Q: The target is a WXG100 family type VII secretion target from Mycobacteriaceae.

Target sequence: MDVAIDHGVADNMVAQMDGHVDAMHQTWVNTVREFEDLKGSGAMIGAASEACQLAVQRTNEHLERIVAKDKQLFEDIRAAHADDLNTEEESAGMFNGFGNH

Starting minibinder: MSREALIKKTAETKNESVETANNLIKEAKEVSKEVEKDDDKVDKKNALKQLQKDIDLLITYAGITIKFMTKIIEALEAEN

The two are predicted to dock like this:
Amino acid sequence: MDVAIDHGVADNMVAQMDGHVDAMHQTWVNTVREFEDLKGSGAMIGAASEACQLAVQRTNEHLERIVAKDKQLFEDIRAAHADDLNTEEESAGMFNGFGNH
Amino acid sequence: MSREALIKKTAETKNESVETANNLIKEAKEVSKEVEKDDDKVDKKNALKQLQKDIDLLITYAGITIKFMTKIIEALEAEN
């Protein structure tokens, strides 16, 4: 009972965090698109443009890495909660797991 | 995966998020330096300011995820 409540809270927190990671990633995708549009317009010419292009490239590497790490973490937490629920159900049903099927 | 393993993995991911936030701050500062250079082209300066603002927003989102992971760790530890 207390375990089930704690898993529900963690699952809700994971869902909210997953939504924020998606928003962060979408923001960056939009940023890259806007930056590429500015490059196409000729606004990003010169040494300052090169420095900022490198900053965008490094930022992309930082962001994609952490998005992937966060997504893997969320998957691991969700899978652990699913396993815990299945284990509780299997334990309760071990004495008669096919009573209605 | 055990509860202890989940706590450790969440803490590791949180530490990586902190490192990412710090790296994003460094990139924002590099863009800010380019904004402050003596450059007569207004369009270029506005584009760099927009890039700076967007990186600052990424830093904000990273901070939000760090806070959530901290809460997840606290919740998992409290169950023990």

A: All structures and binding outcomes here are computed predictions, not measurements.

Q: Is the S17D version a better binder than the starting design?

A: Yes, it is predicted to be better. Serine 17, in the binder's first helix, only grazes target I66 and D70. Aspartate rests against I66, though it also puts a negative charge near D70. Elsewhere, binder K44 gains a hydrogen bond to target S49, and binder I72 and A75 meet target V14 and V9. These gains may outweigh the repulsion. This candidate becomes the working design.

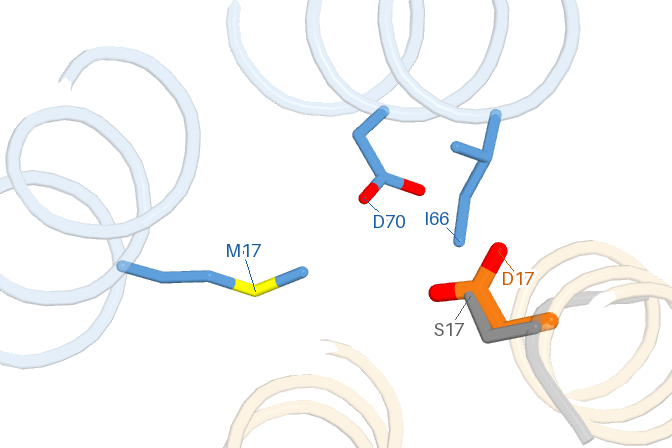
S17D beside target M17, I66 and D70, with the old side chain gray, the new one orange and target residues blue. In every panel, a dashed line is a polar contact in that particular model; a bond that most other predictions lack is treated as absent in the text.

Q: If we swap in D54T, does the binder hold onto the target any differently?

A: Yes, its predicted hold is far better. In the second helix, aspartate hydrogen-bonds to target T31 but sits near the like-charged E34. Threonine instead packs against target W28 and T59, so the benefit plausibly comes from removing a charge and offering a methyl group to an aromatic surface. The binder also shifts: its D17 forms a salt bridge with target K69, and its V31 and V35 reach target A51 and A48. The working design now carries S17D/D54T.

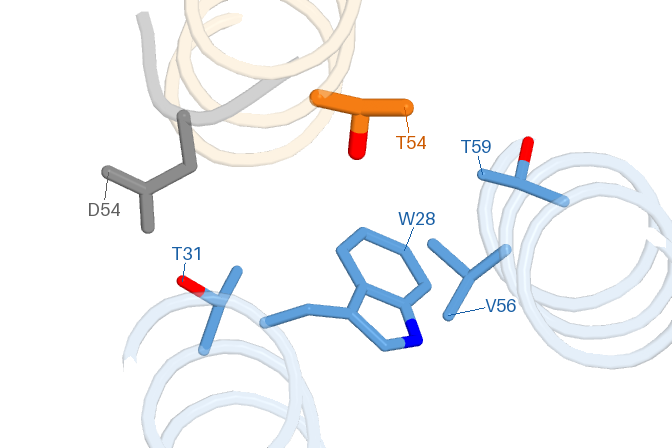
D54T with target W28, T31, V56 and T59.

Q: Relative to the working design, would F68W raise or lower binding?

A: Lower it sharply, according to the prediction. Phenylalanine 68, in the second helix, lies against target M13, Q16, M17 and H20. Tryptophan keeps the others but loses H20, and the binder moves. The larger ring probably cannot settle into the same space.

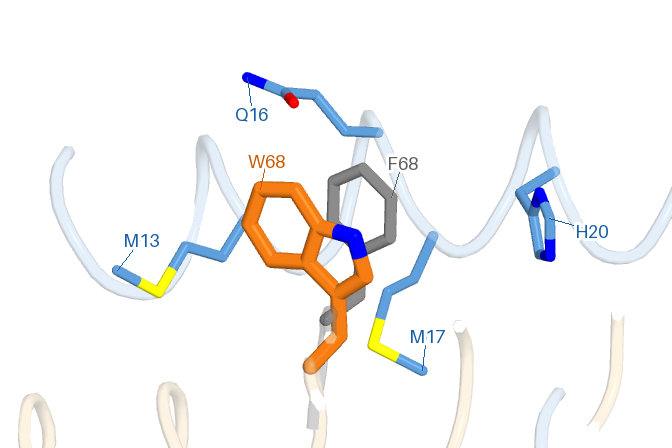
F68W with target M13, Q16, M17 and H20.

Q: Is I64Q a favourable mutation for binding?

A: No, it is predicted to be very unfavourable. This second-helix isoleucine leans on target H20, whereas glutamine only brushes target M17 in an altered pose. A flexible, polar amide seems a poor substitute for a branched hydrocarbon against the histidine ring.

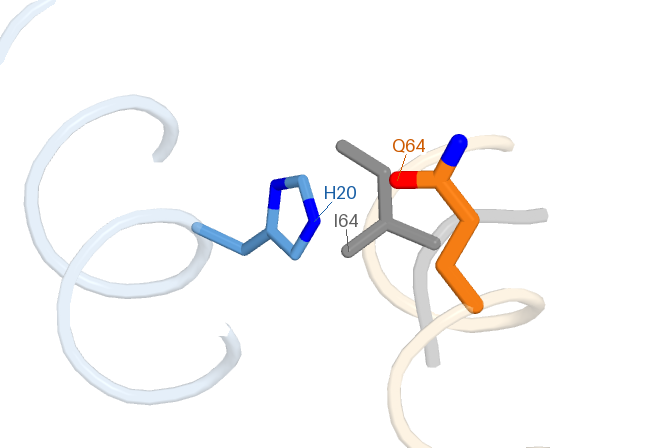
I64Q with target H20.

Q: Can the T10S candidate out-bind the working design?

A: No, it is expected to fall short. Both threonine and serine touch target L73 from the first helix, so that contact alone doesn't explain the drop. Losing the methyl group may loosen the fit, since the binder shifts and its L6 and L24 part from target A80 and T59.

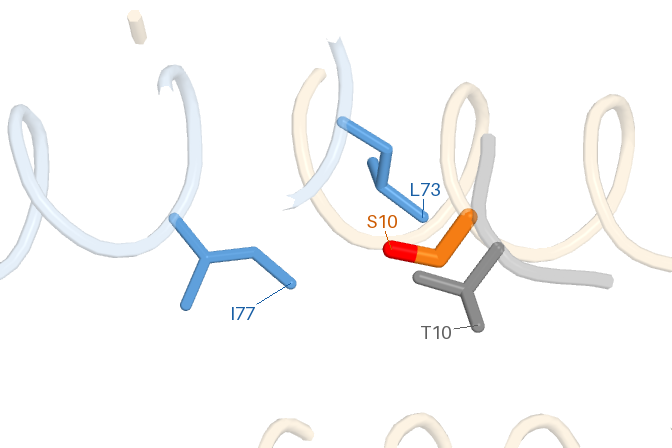
T10S with target L73 and I77.

Q: Does F68Y make a better binder than the working design?

A: No, they are predicted to be on par. Tyrosine preserves phenylalanine's packing with target M13, Q16, M17 and H20, and adds hydrogen bonds to Q16 and H20. Those bonds may only repay the cost of taking the hydroxyl out of water. The working design keeps F68.

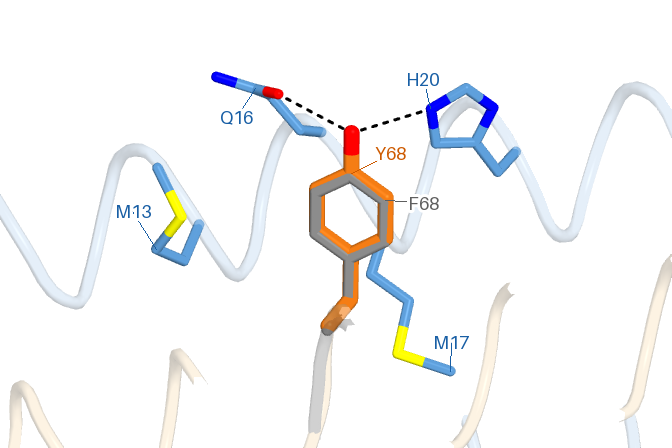
F68Y with target M13, Q16, M17 and H20.

Q: With N46F swapped in, does the binder's hold change?

A: Not really; the modelled hold is about the same. Early in the second helix, asparagine touches target M44 and hydrogen-bonds to the backbone of A43. Phenylalanine keeps the M44 contact but cannot make the bond. Nonpolar contact with methionine may compensate, but the mutation is not kept.

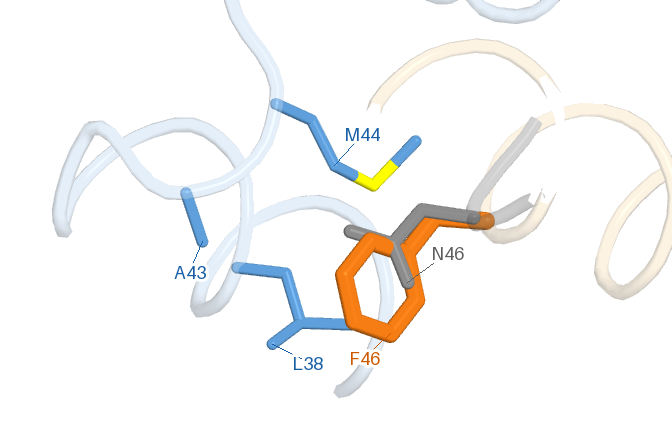
N46F with target L38, A43 and M44.

Q: Would D38E be expected to raise or lower binding?

A: Neither; predicted binding is essentially unchanged. From the loop between the binder's helices, aspartate touches target A48 and hydrogen-bonds to its backbone. The longer glutamate gives up that bond while contacting both A47 and A48. It looks like an even trade, and binder D38 stays.

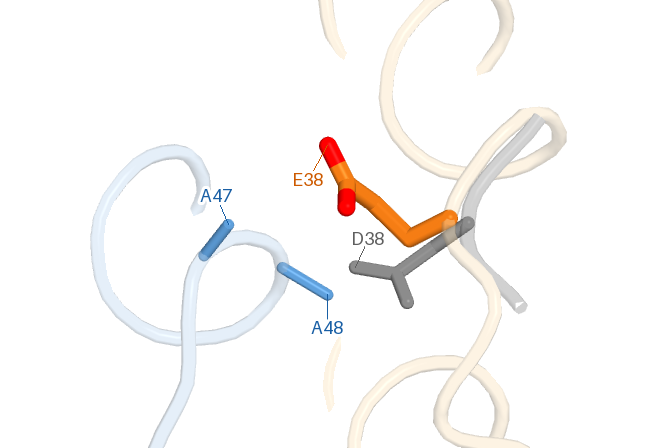
D38E with target A47 and A48.

Q: Does L57Q count as a favourable change?

A: No, computed binding is far worse. Leucine 57, midway along the second helix, nestles against target M24, T27 and W28. Glutamine retains only a faint contact with T27, and the binder repositions. This largely hydrophobic patch probably offers an amide little in return for the water it must shed.

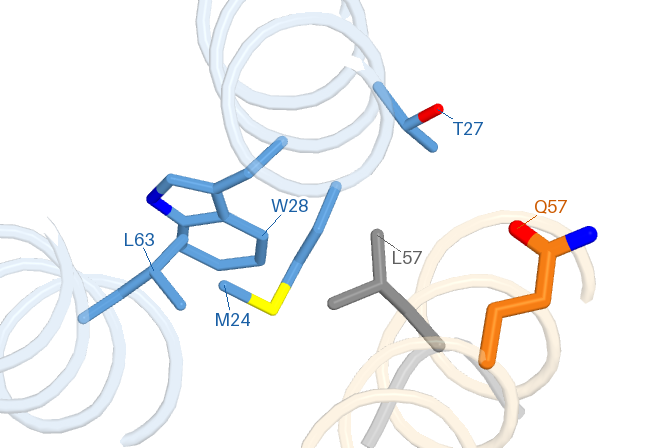
L57Q with target M24, T27, W28 and L63.

Q: Could E16F bind more tightly than the working design?

A: No, it falls far short in the prediction. Glutamate 16, in the first helix, forms a salt bridge with target K69. Phenylalanine lies along target R65, I66 and K69, but the pose changes and binder D17 loses its bridge to K69 as well. Added packing apparently cannot replace charge pairing beside these basic residues.

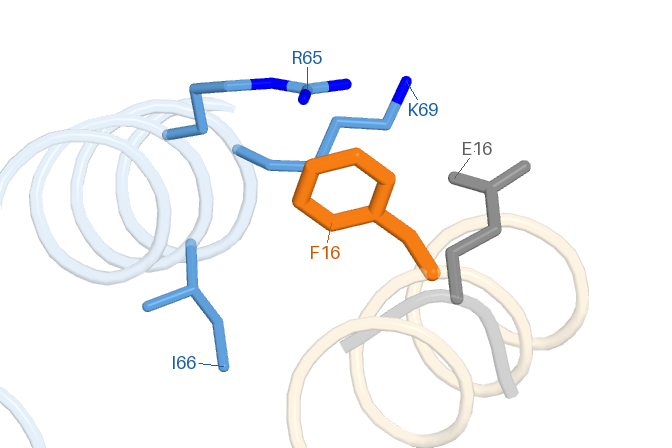
E16F with target R65, I66 and K69.

Q: Is the D17E version the better binder?

A: No, it is predicted to be poorer. Glutamate still touches target I66 and remains near the negative D70, but lacks aspartate's salt bridge to K69. Farther away, binder D38 and N46 lose hydrogen bonds to the target backbone. Since the charge is unchanged, the extra length is the likely problem.

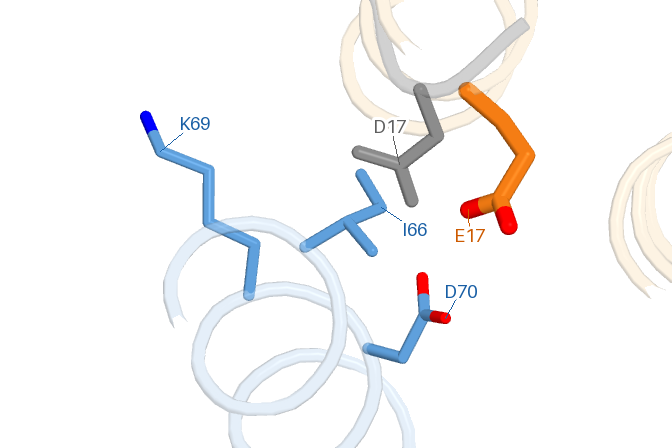
D17E with target I66, K69 and D70.

Q: If F68H goes in, does the binder grip the target differently?

A: Yes, it loses much of its predicted grip. Where phenylalanine spans target M13, Q16, M17 and H20, histidine keeps only M17, and the binder is displaced. Taken with tryptophan and tyrosine, this suggests the site suits a benzene-sized ring, with histidine too small or too polar.

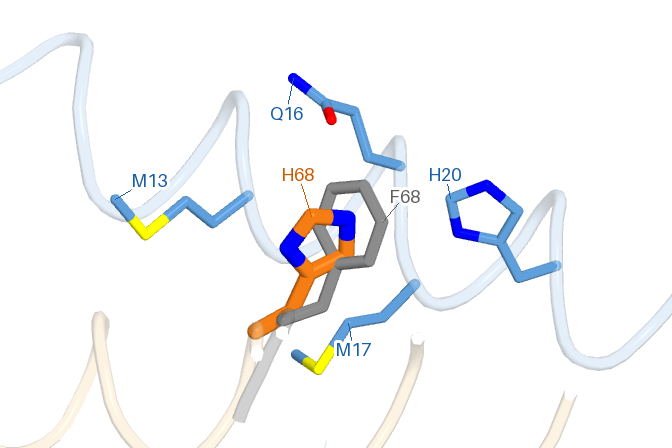
F68H with target M13, Q16, M17 and H20.

Q: Should D43L move binding up or down from the working design?

A: Neither; it is expected to stay about level. At the start of the second helix, aspartate hydrogen-bonds to the backbone of target I45, A48 and S49, and to the S49 side chain. Leucine replaces that network with packing against target M44 and S49. Either the packing compensates or those bonds contribute little overall. Binder D43 is retained.

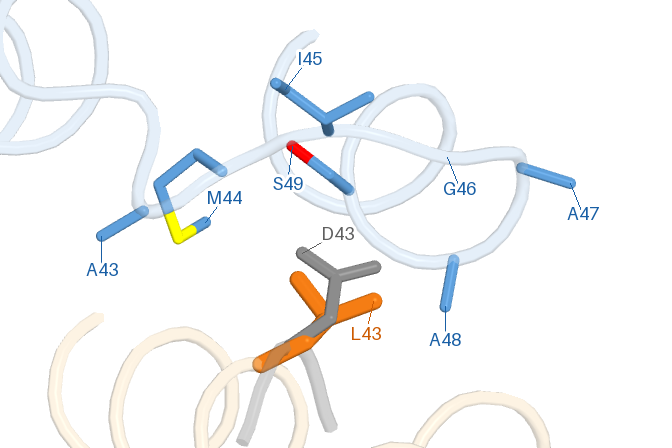
D43L with target A43, M44, I45, G46, A47, A48 and S49.

Q: Is V31L favourable for binding the target?

A: No, it is modelled as strongly unfavourable. Valine 31, in the first helix, sits against target A51. Leucine is larger, yet only skims target A51, C52 and A55. The binder shifts, and its V35, D38 and D43 lose packing or hydrogen bonds with target A48. The helices may approach too closely here to admit a longer side chain.

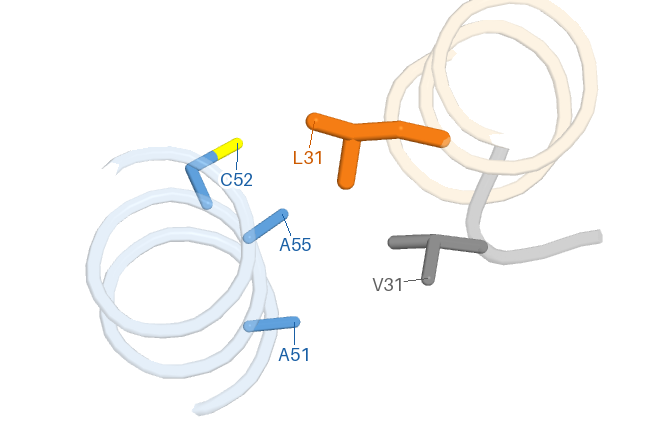
V31L with target A51, C52 and A55.

Q: Can the L24T candidate beat the working design?

A: No, they tie in predicted binding. Threonine reaches target T59 and H62 from the first helix just as leucine does, so this fairly polar patch seems to accept either. The bridge from binder D17 to target K69 disappears without evident cost, which cautions against blaming earlier losses on that bridge alone. Binder L24 stays.

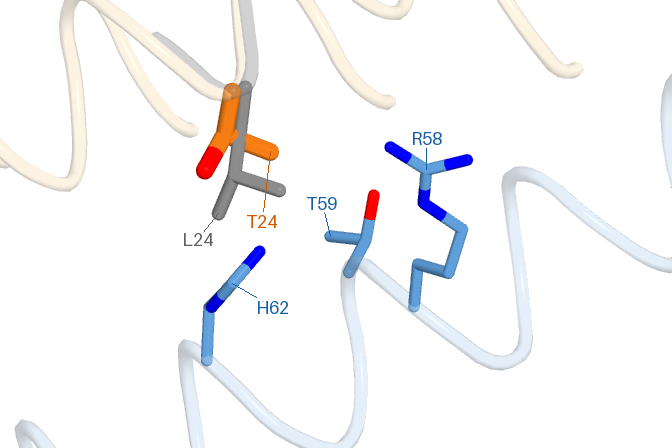
L24T with target R58, T59 and H62.

Q: Is the binder better with Q50F?

A: No, the prediction puts it level with the working design. Glutamine 50, in the second helix, contacts target F35 and C52. Phenylalanine leaves C52 and spreads over target E34, F35, L38 and M44. The contacts don't explain why that broader coverage brings no gain, and the mutation is not carried forward.

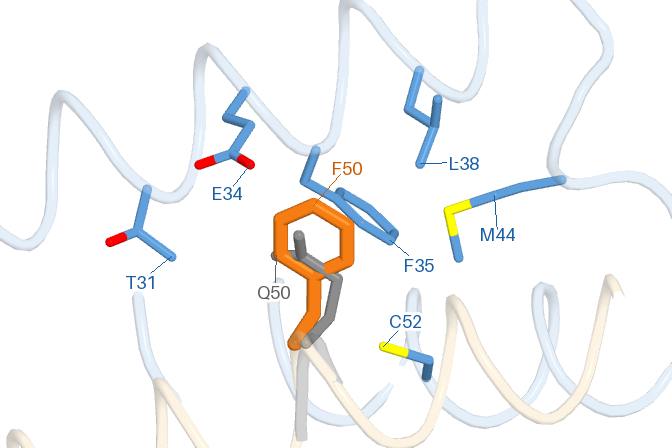
Q50F with target T31, E34, F35, L38, M44 and C52.

Q: Which design comes out best overall?

A: The S17D/D54T design, which is predicted to bind far better than the start and has a confidently modelled interface.

Its sequence: MSREALIKKTAETKNEDVETANNLIKEAKEVSKEVEKDDDKVDKKNALKQLQKTIDLLITYAGITIKFMTKIIEALEAEN

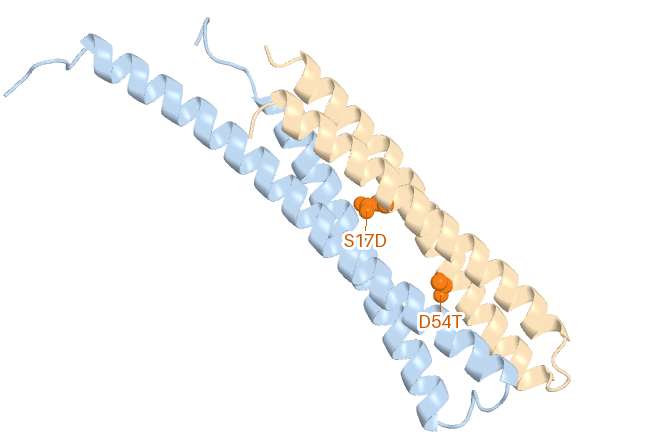
The final complex, with the target pale blue, the binder pale orange and the S17D/D54T side chains as orange spheres.

Q: What does this target want from a binder?

A: The predictions favour a closely fitting, largely nonpolar face on the binder's second helix. That means a small, uncharged threonine at 54 against target W28 and T59, leucine at 57 against target M24, T27 and W28, and isoleucine at 64 against target H20. Binder position 68 suits phenylalanine or tyrosine, covering target M13, Q16, M17 and H20.

On the first helix, they favour threonine at 10 beside target L73, a compact valine at 31 against target A51, and glutamate at 16 with the shorter aspartate at 17 near target K69. Binder positions 24, 38, 43, 46 and 50 each tolerate the one replacement tried, without improving.

They argue against aspartate at binder position 54, glutamine at 57 or 64, tryptophan or histidine at 68, phenylalanine at 16, and serine at 10, as well as lengthening D17 or V31. Extra hydrogen bonds or wider contact do not by themselves improve predicted binding; matching side-chain size and polarity to each patch appears to matter more.